Student: Which surface of the target, 4-hydroxybenzoyl-CoA thioesterase from Pseudomonadota, does this 65-residue minibinder cover?

Target: MNDTQHYATEVEFGDCDPAGIVYFPNYFRWMDAASRHYFRAYGLPEWRELTPHNGIIGTPLVDTQARFLRPARYGQRIEVRSRISEWRQKSFVMTHSVHRGDELLLECTEVRVFATRHPEDPERIKAVALPEALRALLPA

Starting binder: VLTIRIRVYDDNGREIPELSRDAKVPATVDSSGRVRVEDVRRLLLELPSRFLGAGTRIRVRIRDD

Computed backbone of the complex, before any changes:
């Protein structure tokens, strides 16, 4: 099974400063979108469709570490390449690289959890293990 | 309440203290992951864009206090 998924997008005018260079925080938005695409590419429904069945509402970020190498500009097509590099009991490590063609723009490592609403405080989340039936759809 | 800790490092691994910060934001009910990323993105937009040079590293850590 291929352990890497690709999420492509085009840099829009609203993503950029007046000189046409991406505001760097937008890379985090694209990597977040890539994380949702990752699960869908292996056949999982969107989290909101699963929530009534298993309580999971998404995969919120806990930790991220990014290294910026080269800027992207308005009108360029970029691609986020993502894989899960480590499975933990209630969390996972996802690695991303952002590319323009063969050129590496950014490297990133994220720690995310499978989250439910906290039973005692609805404004908080509680991390849970991914149900085995869903885990079986994903690479080892 | 979420505590968001941002640390910025140059290409030699040296922390840049004037760009590093801690912030507290309300915990939100939308836990799809998108909301936490938006909080991080908003905080990072306060940083001067001149620090997008080669090798810059940013570490963000989020705690639910």
């Amino acid at each position: 099974m291929n352990d890497t998924q690709h999420y492509a997008t085009e840099v829009e005018f609203g993503d950029c400063d007046p000189a046409g260079i991406v505001y760097f925080p937008n890379y985090f938005r694209w990597m977040d979108a890539a994380s949702r695409h990752y699960f869908r590419a292996y056949g999982l429904p969107e989290w909101r469709e699963l929530t009534p069945h298993n309580g999971i509402i998404g995969t919120p970020l806990v930790d991220t570490q990014a290294r910026f190498l080269r800027p992207a500009r308005y009108g360029q097509r970029i691609e986020v390449r993502s894989r899960i590099s480590e499975w933990r009991q209630k969390s996972f490590v996802m690695t991303h690289s952002v590319h323009r063609g063969d050129e590496l723009l950014l490297e990133c490592t994220e720690v995310r959890v499978f989250a439910t609403r906290h039973p005692e405080d609805p404004e908080r989340i509680k991390a849970v293990a991914l149900p085995e039936a869903l885990r079986a759809l994903l690479p080892a | 309440v979420l505590t968001i800790r941002i640390r910025v490092y140059d290409d030699n691994g040296r922390e840049i203290p004037e760009l590093s910060r801690d912030a507290k934001v309300p915990a939100t009910v939308d836990s799809s992951g998108r909301v936490r990323v938006e909080d991080v993105r908003r905080l990072l937009l306060e940083l001067p864009s001149r620090f997008l040079g080669a090798g810059t590293r940013i570490r963000v850590r989020i705690r639910d206090d």

Tutor: An exposed strand edge, a neighbouring helix and nearby loops. All structures and binding outcomes here are computed predictions, with nothing measured experimentally.

Student: I'll call the best design so far the reference. Swapped residues are the binder's, and those they touch are the target's. I58 touches F24 and F68 and pairs backbones with A66, while V60 pairs with T64. Would I58L with V60Q bind weaker or stronger?

Tutor: Far weaker, the model predicts, finding no reliable placement. Reshaping one hydrophobic side chain and making another polar may spoil the strand's fit.

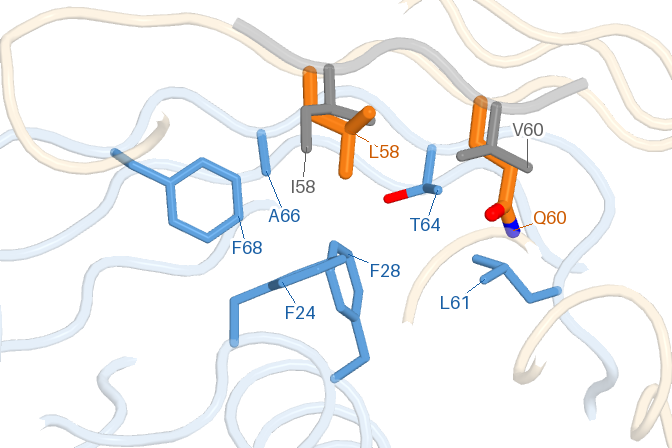
I58L and V60Q, old side chains gray and new orange, with target F24, T64 and F68 in blue. In every panel, a dashed line is a polar contact in that particular model; a bond that most other predictions lack is treated as absent in the text.

Student: G33 grazes D32, T59 and P60. R41 touches P25 and hydrogen-bonds to N26, near R29. Is the effect of G33R with R41E positive, negative or null?

Tutor: Strongly negative for predicted affinity. R33 finds no lasting partner, and E41 touches only R29. Losing arginine's contacts or glycine's flexibility may outweigh relieving charge repulsion.

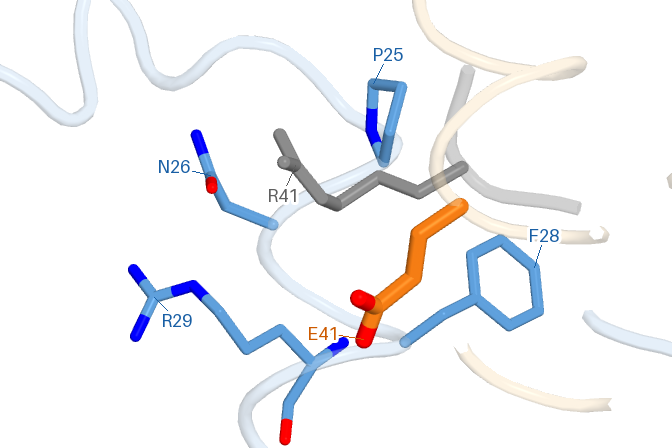
R41E with target P25, N26 and R29.

Student: R61 forms a salt bridge with D63, and D64 with R124. Can R61Y with D64E out-bind the reference?

Tutor: No, it is predicted to fall short. Y61 only brushes the target, and E64 hydrogen-bonds to I125's backbone. Both bridges vanish, and the one to R124 may matter for anchoring the strand's end.

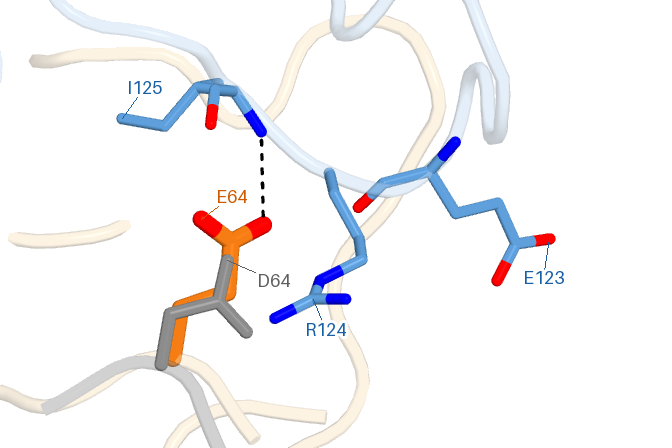
D64E with target R124 and I125.

Student: V60 and I62 pair backbones with T64 and V62, and D64 bridges to R124. How does a variant with V60I, I62P and D64F bind?

Tutor: Much more weakly, by prediction. I60 adds contact with F28, but F64 has no stable partner. Proline lacks an amide hydrogen, which probably explains the lost pairing with target V62.

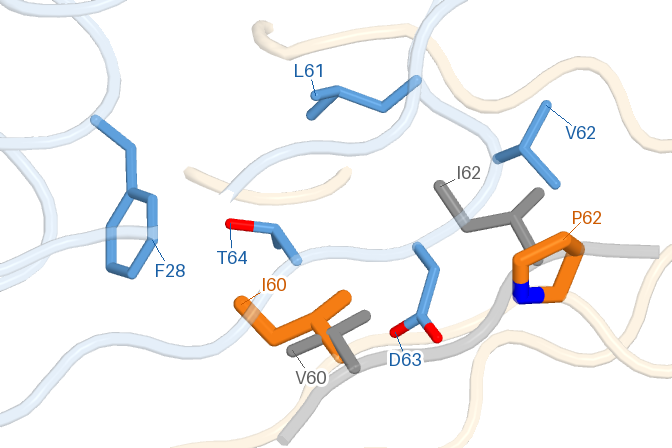
V60I and I62P with target F28, V62 and T64.

Student: R41 hydrogen-bonds to N26, and G53 skims F68. Does R41Y with G53W make a stronger binder?

Tutor: No, weaker in the model. W53 spreads across Y27 and F68 through P71, but Y41 loses the hydrogen bond, and binder V37 leaves F28 and L61. The added bulk may unseat the binder's helix.

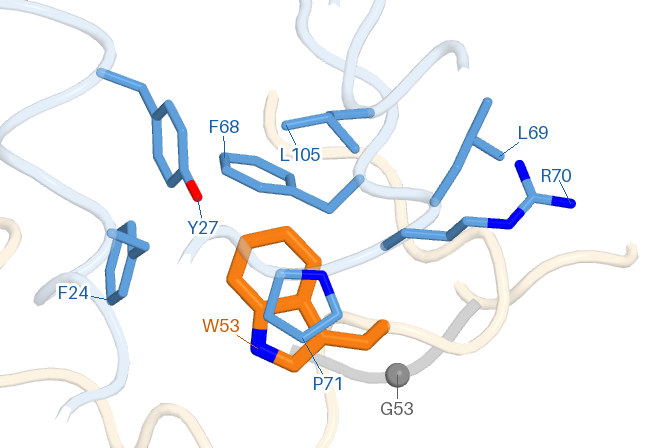
G53W with target Y27 and F68 through P71.

Student: F51 has no consistent contact, and R61 bridges to D63. Would F51H with R61T bind weaker or stronger?

Tutor: Stronger, the prediction says, so both swaps enter the reference. H51 hydrogen-bonds to D17 and rests against I21, while T61 gives up the bridge. The new polar anchor plausibly helps, though neither swap is tested alone.

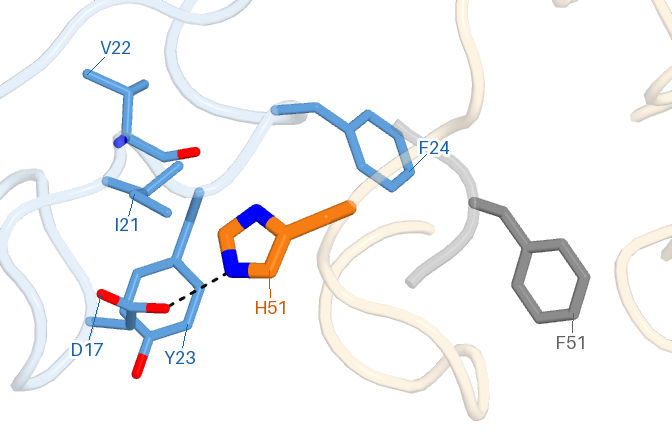
F51H, with the old binder overlaid on the new pose, near target D17 and I21.

Student: R50 hydrogen-bonds to Y23, T56 pairs with F68, and R59 bridges to D63. What effect do R50Q, T56P and R59V have on affinity?

Tutor: A very negative predicted one, with no convincing complex. Proline may disrupt strand pairing while the other swaps remove polar contacts.

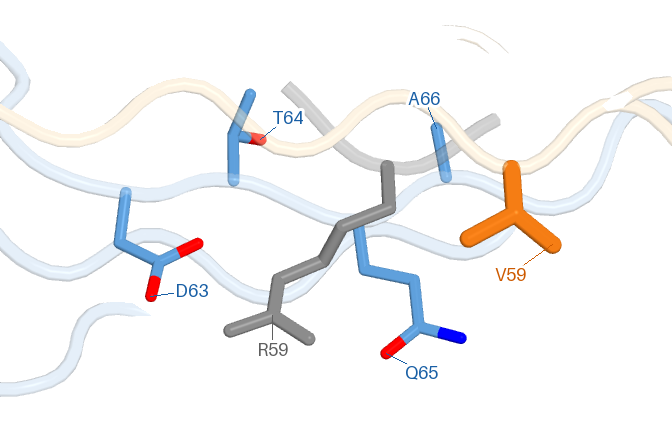
R59V with target D63 and Q65.

Student: E38 lightly touches R29, as T61 does V62 and D63, and D65 does R124. Can E38I, T61P and D65Q together beat the reference?

Tutor: No, they fall far short in the model, which cannot settle on a placement. Little direct contact is at stake, so proline may be distorting the binder's strand.

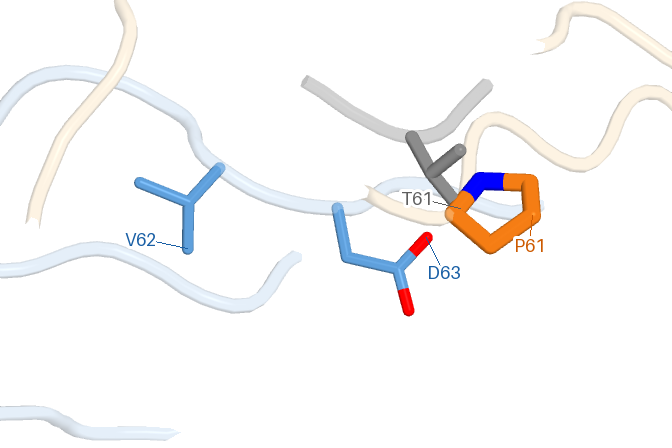
T61P with target V62 and D63.

Student: L45 lies against Y23 and P25, and R57 against the similarly charged R67. Describe binding with L45I and R57P.

Tutor: It is expected to be much weaker, and no dependable arrangement emerges. Another strand proline is a suspect, though branched isoleucine may also suit the helix poorly.

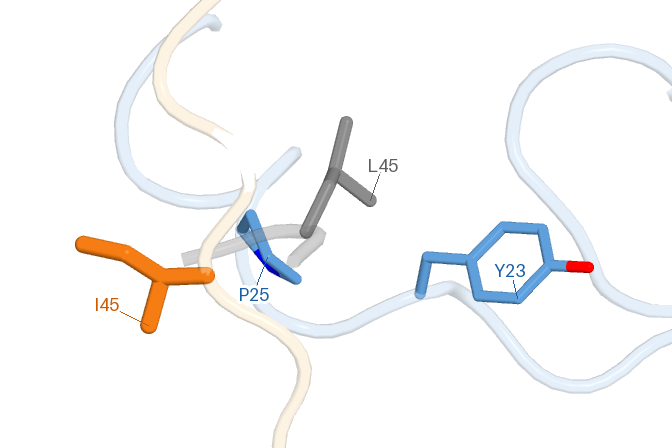
L45I, overlaid on the earlier design's pose, with target Y23 and P25.

Student: Binder R36 holds P60 and L61's backbone, I58 touches F24 and F68, and I62 touches L61 and V62. Is a variant with R36M, I58N and I62V stronger?

Tutor: No, far weaker by prediction, with its position uncertain. Polar asparagine probably suits the aromatic patch badly, and the other swaps may cost a hydrogen bond and some packing.

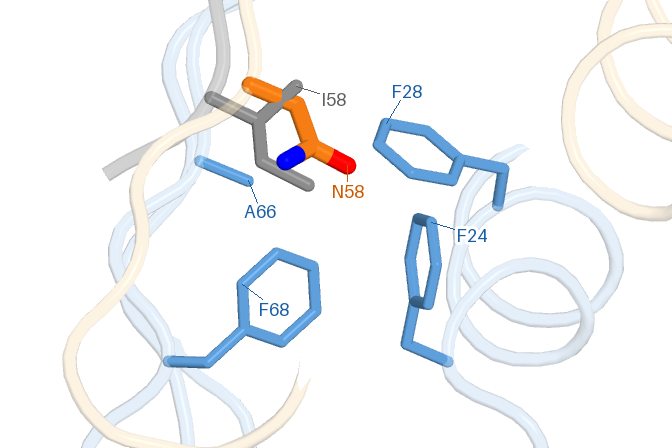
I58N with target F24, F28 and F68.

Student: L45 contacts Y23 and P25, L52 contacts F24 and F68, and G53 grazes F68. Would L45A, L52P and G53P weaken or strengthen binding?

Tutor: Strengthen it, the model suggests, and all three join the reference. A45 only skims P25, while the prolines keep their predecessors' contacts. Contacts don't explain the gain, but perhaps the prolines stiffen the loop in a useful shape.

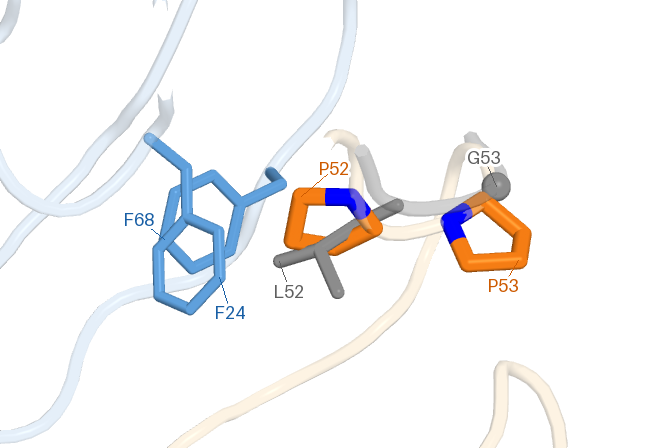
L52P and G53P with target F24 and F68.

Student: R41 hydrogen-bonds to N26, R50 now pairs backbones with F24, and P52 touches F24 and F68. Are R41L, R50E and P52L together positive, negative or null?

Tutor: Negative for computed affinity. L41 trades N26 for F28, and L52 keeps the aromatic contacts. E50 loses Y23 and F24, and binder H51 loses a bond to V22's backbone, suggesting a loosened loop.

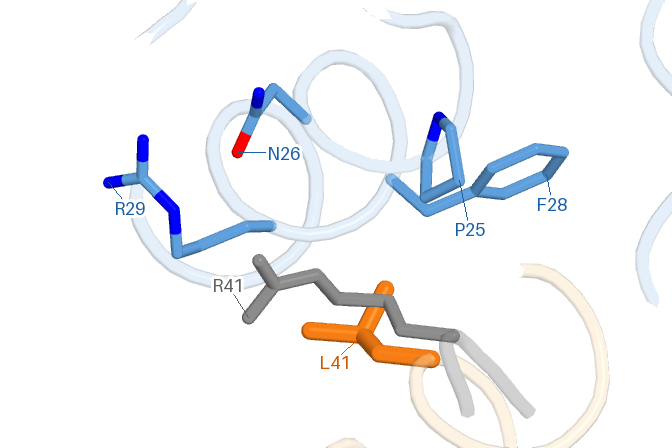
R41L with target P25, F28 and R29.

Student: R41 contacts P25, N26 and R29, L47 brushes F24, and V60 pairs with T64. Can R41N, L47S and V60I out-bind the reference?

Tutor: No, predicted binding falls far short. I60 reaches F28, but N41 and S47 hardly meet the target, and binder R36 leaves P60. Small polar replacements may undermine the helix's seating.

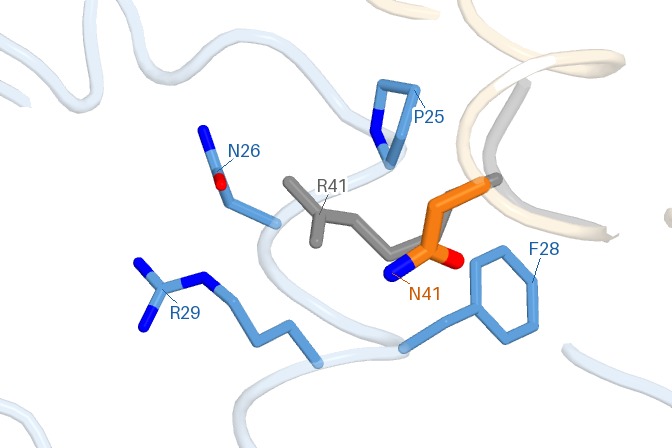
R41N with target P25, N26 and R29.

Student: D30 grazes I57, while R59 bridges to D63 and touches Q65. How does D30E with R59H compare?

Tutor: It is predicted to bind about as the reference does, so neither swap is kept. E30 bridges to R117, and H59 hydrogen-bonds to D63. Gains and losses may cancel.

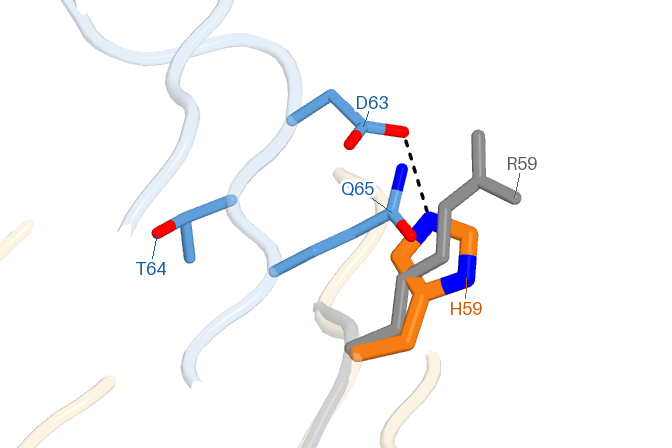
R59H with target D63 and Q65.

Student: R59 bridges to D63, and I62 touches L61 and pairs with V62. Is R59H with I62P stronger?

Tutor: No, much weaker in the prediction. H59 again bonds to D63, but P62 loses both the L61 contact and the backbone pairing. Since R59H is tolerated alongside D30E, proline is the likelier cause.

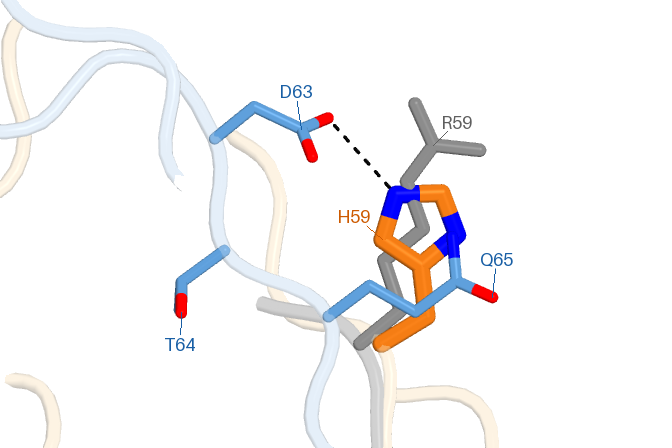
R59H with target D63, T64 and Q65.

Student: R41 contacts P25, N26 and R29, and V60 sits against T64. Would R41V with V60I bind weaker or stronger?

Tutor: Probably neither. Predicted binding is roughly equal, and the reference stays. V41 keeps P25 and R29, I60 adds F28, and binder E38 bridges to R29, perhaps offsetting the lost N26 bond.

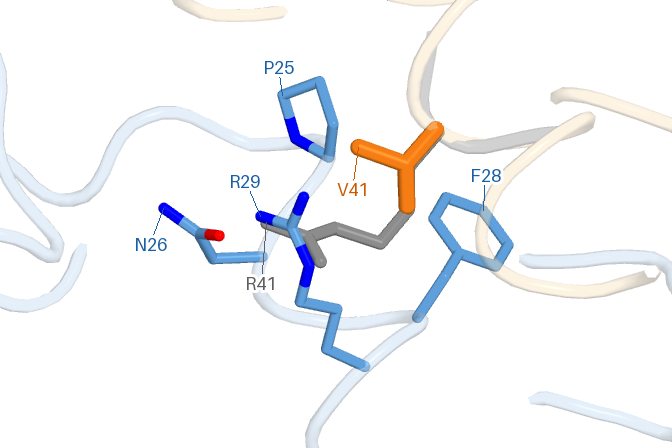
R41V with target P25, N26 and R29.

Student: Which design is best overall?

Tutor: The predictions favor the one carrying L45A, F51H, L52P, G53P and R61T: VLTIRIRVYDDNGREIPELSRDAKVPATVDSSGRVRVEDVRRLLAELPSRHPPAGTRIRVTIRDD

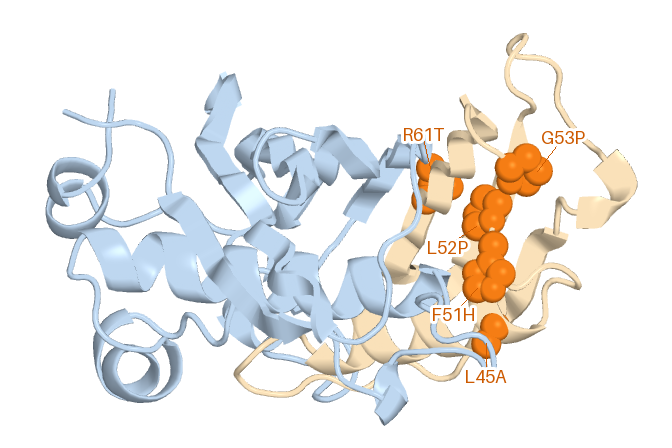
The final complex, target pale blue and binder pale orange, with side chains changed from the start as orange spheres.

Student: What does this target want from a binder?

Tutor: The predictions favor a strand paired along target V62 to F68, with hydrophobic side chains at binder positions 58, 60 and 62. Binder L44 and P52 help cover the aromatic patch around target F24. Nearby, they favor histidine at 51 for target D17, a hydrogen-bond donor at 59 for D63, and aspartate at 64 for R124. Binder arginines 36, 41 and 50 add anchors, though valine serves at 41 alongside V60I.

Because the swaps come in groups, individual roles remain inferences. Still, the predictions favor avoiding polar residues at binder 58 and 60, and allowing proline in the loop while keeping it out of the pairing strand.